Scientist: The target is a Cache domain-containing protein from Clostridium: MADKSGNGLNSGGQTVNISDRDYFKTAMSGTSTVSSPLTDKTTKKTLMTYSAPIKNNDQIVWVLSFARDAKEVSDKISTITFRKTVKTCLIDGNGTTIGHYDYKRVQEGENVIEIAKTNTELSELAKNFEKMKAGENGYGEYKFNGDKRVISYYSIPELNCSVGLMG

The starting binder is a nanobody, numbered sequentially along its chain: QVQLQESGGGLVQAGGSLRLSCAASGSIENLYLMGWYRQAPGKQRELVAHSYSYRSPEYADSVKGRFTISRDNAKNTVYLQMNSLKPEDTAVYYCNARKLNPYEKNEDYWGQGTQVTVSS

This is the structural model for those sequences.
């Protein structure tokens, strides 16, 4: 947890200043968010940071923040299934994959929209990901390897991210 | 269905340079990553470098500043410029490519490997 100047304590009780971090700046604007995955240089783990503003009299006085192992996030979303063939993904507001059962995609910061710019077979899937990035709820079709497939997507605007269910 | 053909390996003295090439052919659409791994006898295969279509290259710490990966998209070819070679760089170097698969796991493809030997 940090004050409005970014001064706070980490989970080990050490003082830190987080005022330069994107998730702190976003929370100070009044928006809860989940950061894009970042590799911690010390532990080599990929971390996602959850943050939210804490208000007193409509003024932001604190930022609550905590980090979670991105592997744990990916493992939990992998348990979400409606049928055996449905795969779940989670993307942030930039289109970066932040949760996936194929964890390498999270580690690599896979971005289907960016990859599709040089890979035309992915153009239909990328159109669906653009709608997810824009915060839309819905479903769409896409072709891959000659097969017609469906993606359903749901925005989580409080966290600036979207869930995709790919079948 | 992706074929990778490496070339450019050989014997070189310590401090020397080599340039590896890997050409991709076949069903090469959706290749978003090309790169190099290496395996010395009795050791596990390790990453050397990745070239991505959507982000900066990635290098193993042991080769940073000495090796440079580059890509010719028109030829679907990746290059590894290896400078200031050390005996520790002696290994079989494998080309790797990866396709995005939106439904299944991404697909890795491997070349046959090319020997690089660095003598003292």
């Amino acid at each position: 947890m940090a004050d409005k100047s970014g001064n706070g304590l980490n989970s080990g009780g050490q003082t830190v200043n987080i005022s330069d971090r994107d998730y702190f700046k976003t929370a100070m604007s009044g928006t809860s968010t989940v950061s894009s995955p970042l590799t911690d240089k010390t532990t080599k783990k990929t971390l996602m940071t959850y943050s939210a503003p804490i208000k007193n009299n409509d003024q932001i006085v604190w930022v609550l923040s905590f980090a979670r192992d991105a592997k744990e996030v990916s493992d939990k979303i992998s348990t979400i299934t409606f049928r055996k063939t449905v795969k779940t993904c989670l993307i942030d507001g930039n289109g970066t994959t932040i949760g996936h059962y194929d964890y390498k995609r999270v580690q690599e910061g896979e971005n289907v929209i960016e990859i599709a710019k040089t890979n035309t077979e992915l153009s239909e899937l990328a159109k669906n990901f653009e709608k997810m990035k824009a915060g839309e709820n819905g479903y769409g079709e896409y072709k891959f390897n000659g097969d017609k497939r469906v993606i359903s997507y749901y925005s989580i605007p409080e966290l600036n991210c979207s869930v995709g269910l790919m079948g | 269905q992706v074929q990778l053909q490496e070339s450019g390996g050989g014997l070189v003295q310590a401090g020397g340079s080599l340039r590896l090439s890997c050409a991709a052919s076949g069903s090469i659409e959706n290749l978003y990553l090309m790169g190099w791994y290496r395996q010395a006898p009795g050791k596990q295969r390790e990453l050397v470098a990745h070239s991505y279509s959507y982000r900066s290259p990635e290098y193993a710490d042991s080769v940073k500043g000495r090796f440079t990966i580059s890509r010719d998209n028109a030829k679907n070819t990746v290059y590894l410029q290896m400078n200031s070679l050390k005996p520790e760089d002696t290994a079989v170097y494998y080309c790797n490519a990866r396709k995005l698969n939106p439904y299944e796991k991404n697909e890795d493809y491997w070349g046959q490997g090319t020997q690089v030997t660095v003598s003292s």

What does the site look like?

Colleague: Target helices supply charged K104, R105, E108 and E121 and hydrophobic I115 and L122. Loops add D102 and E110, and strands add F144 and R149. Every structure and binding effect here is computed, not measured.

Scientist: Tell me whether Y54->N, in CDR2, leaves binding better or worse.

Colleague: Worse, by prediction. Tyrosine hydrogen-bonds to the backbone of target E108 and lies against E110, E114 and I115. The shorter asparagine keeps only the last two, probably for lack of reach.

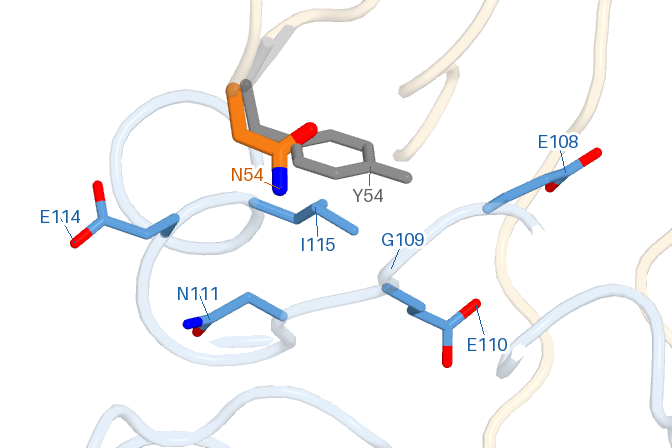
Y54->N, old side chain in gray and new in orange, with target residues including E108, E110 and I115 in blue. Dashes in these pictures mark polar contacts in a single prediction; the text counts only contacts that most of the models share.

Scientist: Is N106->P, in CDR3, likely to be harmful?

Colleague: Yes, likely harmful. Asparagine hydrogen-bonds to target R105 and E110, and through its backbone to D102. Proline, which has no hydrogen-bond donor, merely rests against R105.

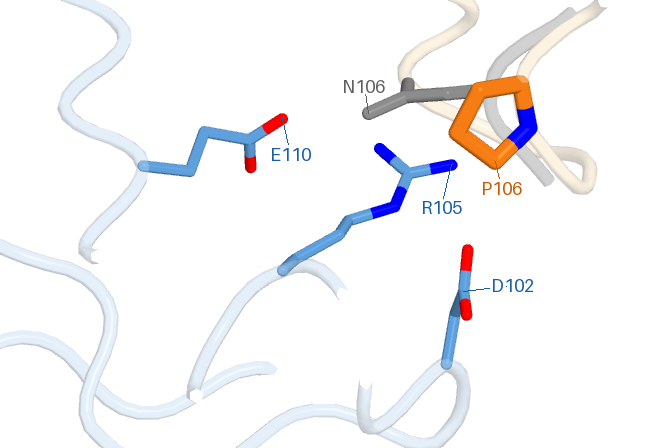
N106->P with target D102, R105 and E110.

Scientist: Would N30->M, in CDR1, be a gain or a loss?

Colleague: Neither, in the predictions. Methionine keeps the backbone bond to target N119 and trades contact with E121 for F144. CDR3 loses some hydrophobic packing, which may offset any benefit.

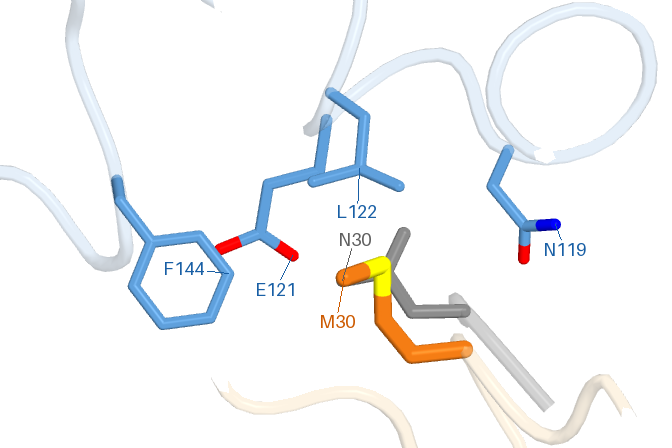
N30->M with target N119, E121, L122 and F144.

Scientist: Does L100->D, in CDR3, weaken binding?

Colleague: Yes, the predicted loss is large. Leucine nestles against target E110, I115 and L122. The mutant cannot be placed reliably, but a negative charge between hydrophobic side chains and a glutamate is plausibly costly.

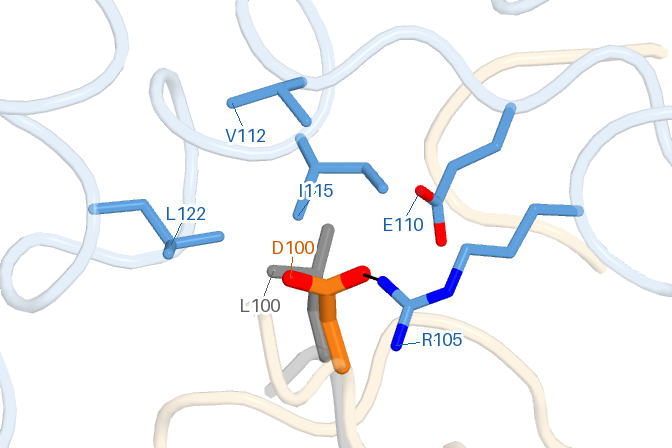
L100->D with target E110, I115 and L122.

Scientist: Would N106->R be a step backward?

Colleague: Yes, predicted binding worsens. The mutant's position is too uncertain to assign contacts. Arginine may be a poor substitute for the small amide that bridges target R105 and E110.

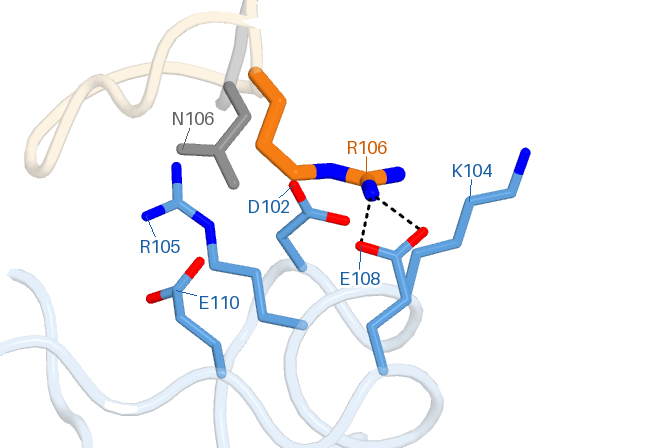
N106->R with target D102, R105 and E110.

Scientist: Does E29->R, in CDR1, leave binding better or worse?

Colleague: Neither; computed binding is about equal. Glutamate only grazes target N119 and E121. Arginine forms a salt bridge with E121, yet that brings no evident benefit.

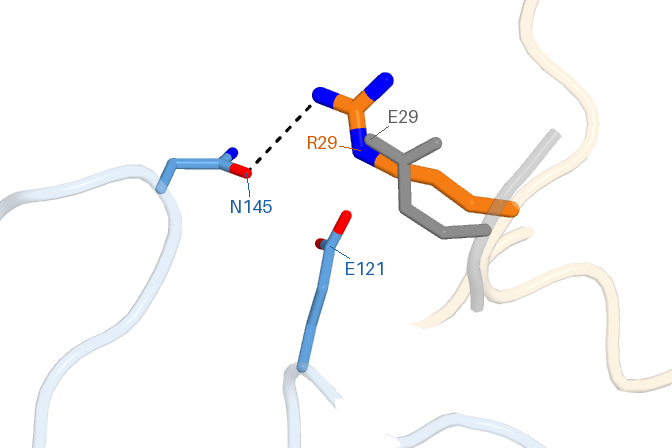
E29->R with target E121 and N145.

Scientist: Is Y32->F, also in CDR1, likely to do harm?

Colleague: No, it is predicted to help, and this mutant becomes the current lead. Removing the hydroxyl gives up a hydrogen bond to target E108, while the ring stays against I115. The contacts alone don't explain the gain.

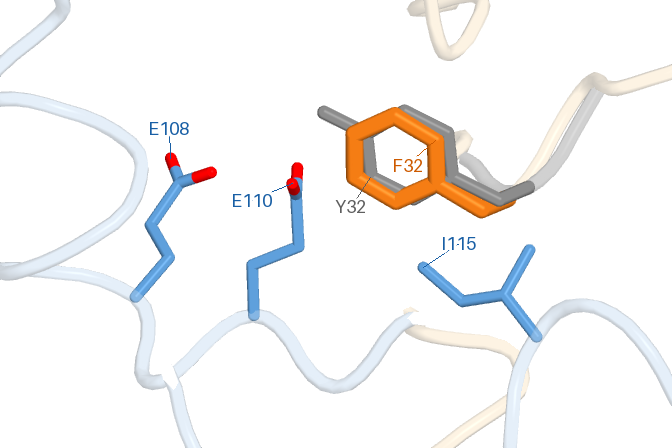
Y32->F with target E108, E110 and I115.

Scientist: Next door, would L33->H be a gain or a loss?

Colleague: A predicted loss against the current lead. Leucine brushes target E108, whereas histidine has no lasting contact. Binder Y103 also shifts from target T85 and K87 to hydrogen bonds with Y142 and R149, so the effect may be indirect.

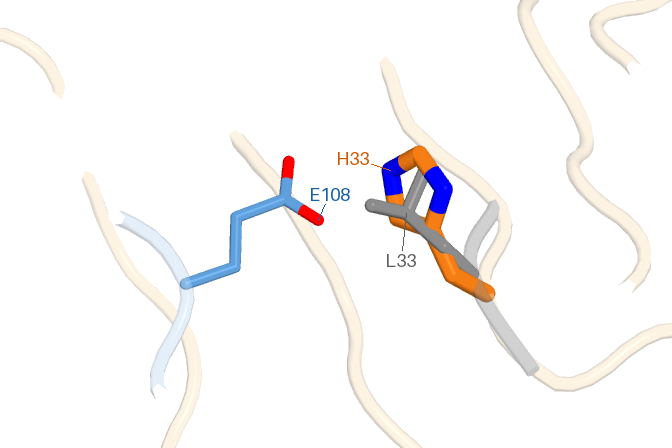
L33->H with target E108.

Scientist: Does Y52->F, in CDR2, weaken binding?

Colleague: No, modelled binding looks unaffected. Either ring leans on target E108, so the hydroxyl seems dispensable.

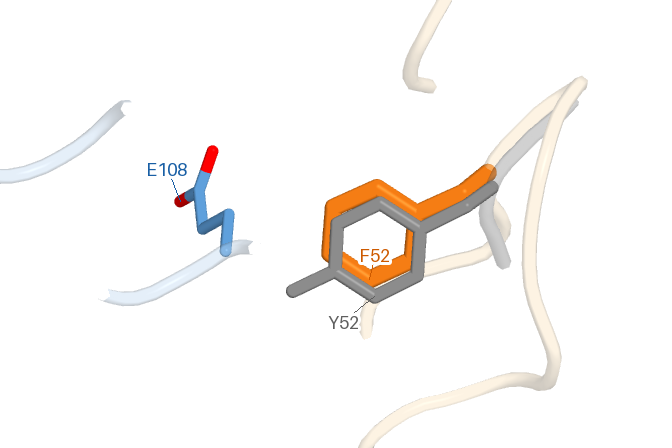
Y52->F with target E108.

Scientist: Would Y52->H be a step backward?

Colleague: Yes, a big one in the predictions. Histidine loses steady contact with target E108, and binder Y54 loses its hold on E108, G109 and E110. The larger, less polar ring at 52 may help position Y54.

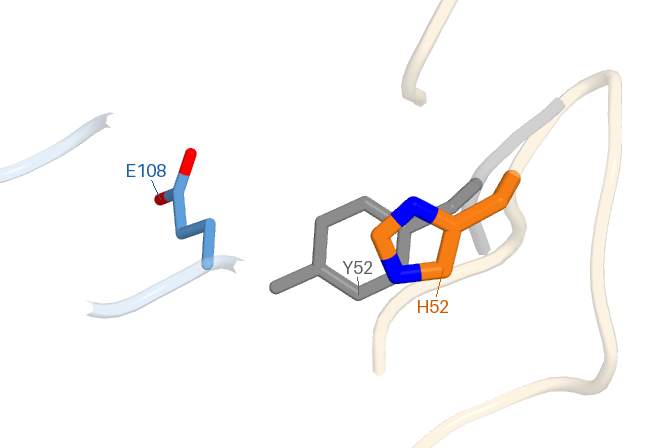
Y52->H with target E108.

Scientist: Tell me whether Y54->L does better or worse than the current lead.

Colleague: Far worse, as modelled. Leucine lies against target E114, K117 and T118, abandoning tyrosine's contacts, including the bond to the E108 backbone. Binder Y52 comes off E108 too. Like asparagine, leucine apparently cannot replace a long ring tipped with a hydroxyl.

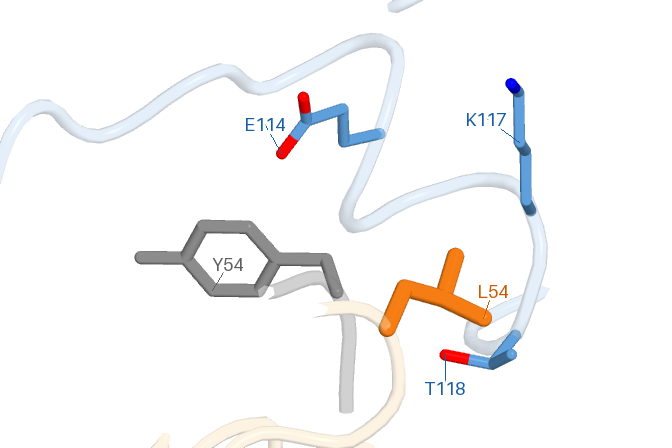
Y54->L, with the old binder overlaid on the new pose, and target E114, K117 and T118.

Scientist: Is Y103->W, in CDR3, likely to be harmful?

Colleague: No, likely neutral. Tyrosine hydrogen-bonds to target T85 and Y101 and touches K87, R149, M166 and G167. Tryptophan keeps only R149, which suggests the other contacts are replaceable.

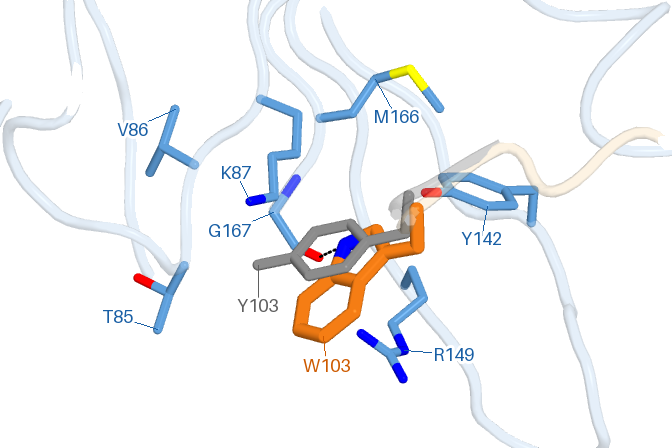
Y103->W with target T85, K87, R149, M166 and G167.

Scientist: Would R98->Y, in CDR3, be a gain or a loss?

Colleague: A large predicted loss. Arginine forms a salt bridge with target E108, despite sitting near positive K104. Tyrosine just lies against K104. The salt bridge seems worth much more than relief from that repulsion.

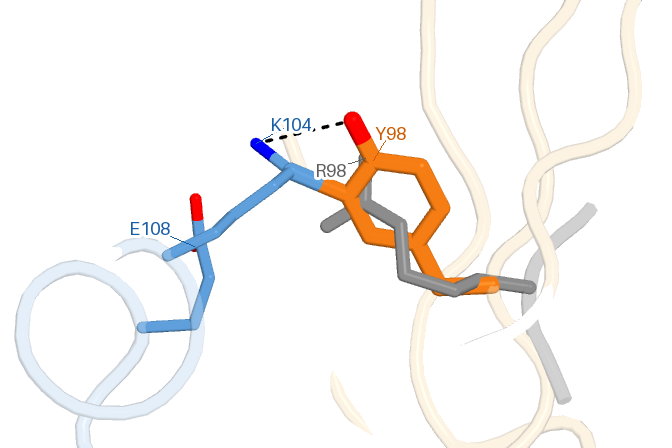
R98->Y with target K104 and E108.

Scientist: Does Y52->E weaken binding?

Colleague: Yes, it is expected to. The ring's contact with target E108 disappears, and binder Y54 moves its hydrogen bond from the E108 backbone to that of N111. As with histidine, losing the ring seems to unseat Y54, and like charges may also repel.

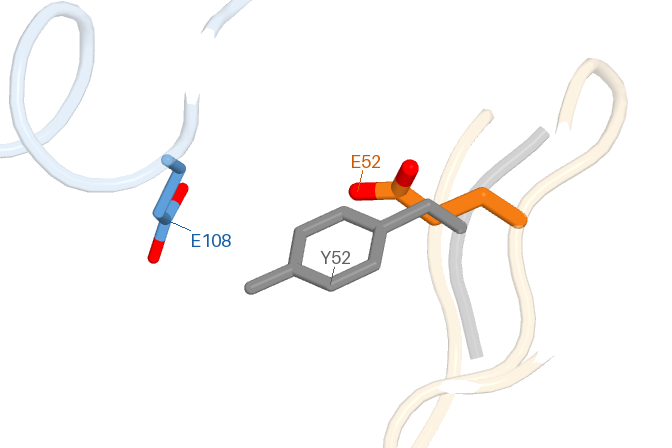
Y52->E with target E108.

Scientist: Would N30->K be a step backward?

Colleague: No, a predicted step forward, so it joins F32 in the current lead. Lysine turns a hydrogen bond with target E121 into a salt bridge, giving up L122 contact and the backbone bond to N119. Binder K99 also pairs with E121, and binder E29 bonds to T118, though binder N106 loses its bond to D102. Since methionine here and arginine at 29 were neutral, a well-placed positive charge may be what matters.

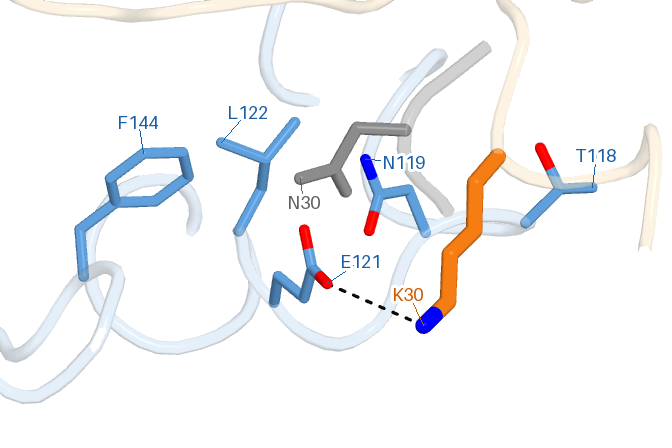
N30->K with target T118, N119, E121 and L122.

Scientist: Does N106->E leave binding better or worse?

Colleague: Much worse, by prediction. Glutamate forms a salt bridge with target R105, but loses the E110 hydrogen bond and sits near negative D102, E108 and E110. With proline and arginine also losing ground, the spot seems to suit a neutral amide that both donates and accepts hydrogen bonds.

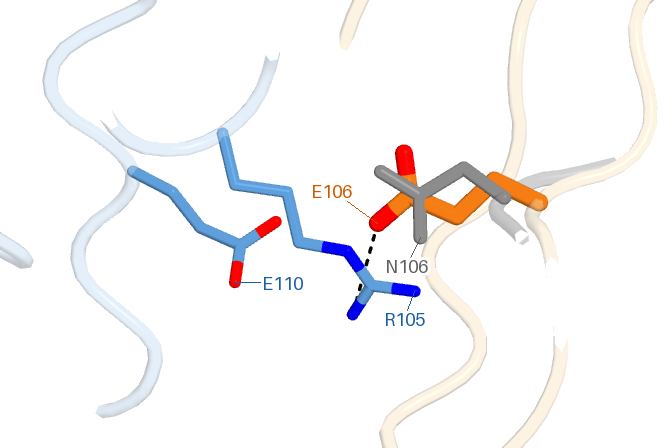
N106->E with target R105 and E110.

Scientist: Is F32->N likely to be harmful?

Colleague: No, likely neutral, so F32 stays. Asparagine still touches target I115 and adds a hydrogen bond to E110, while binder L100 loses its I115 contact. A ring does not appear essential here.

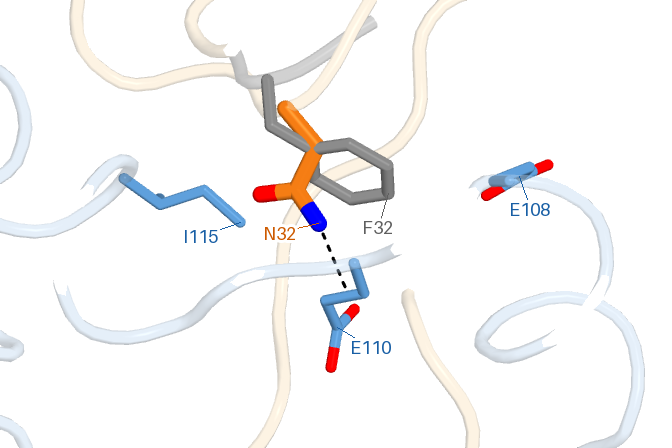
F32->N with target E108, E110 and I115.

Scientist: Which design comes out best overall?

Colleague: The one carrying Y32->F and N30->K. Its predicted binding is far better than the starting binder's, with moderate confidence in the modelled interface: QVQLQESGGGLVQAGGSLRLSCAASGSIEKLFLMGWYRQAPGKQRELVAHSYSYRSPEYADSVKGRFTISRDNAKNTVYLQMNSLKPEDTAVYYCNARKLNPYEKNEDYWGQGTQVTVSS

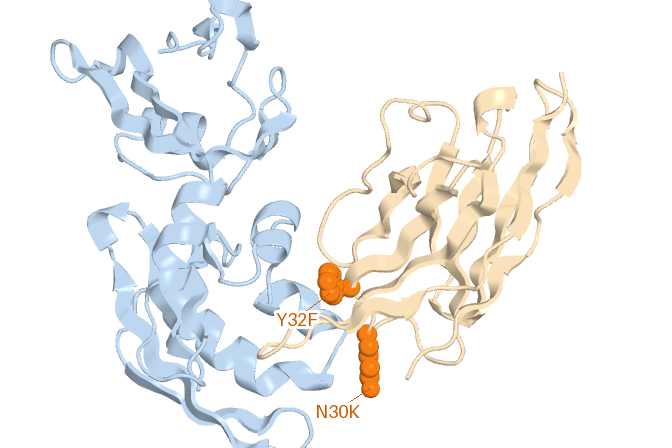
The final complex, target in pale blue and binder in pale orange, with the substituted side chains as orange spheres.

Scientist: So what does this target want from a binder?

Colleague: The predictions favor positive side chains at particular spots: binder R98 facing target E108, and K30 facing E121. They favor hydrophobic L100 against target I115 and L122, and neutral N106 between R105 and E110. In CDR2, they favor tyrosine or phenylalanine at 52, with Y54 reaching the target's E108 backbone.

At binder position 32, phenylalanine is preferred to tyrosine, and asparagine does about as well as phenylalanine. Positions 29 and 103 tolerate the substitutions tried. The changes to avoid are negative charge at 52, 100 or 106, proline or arginine at 106, histidine at 33 or 52, shorter side chains at 54, and losing the salt bridge from 98.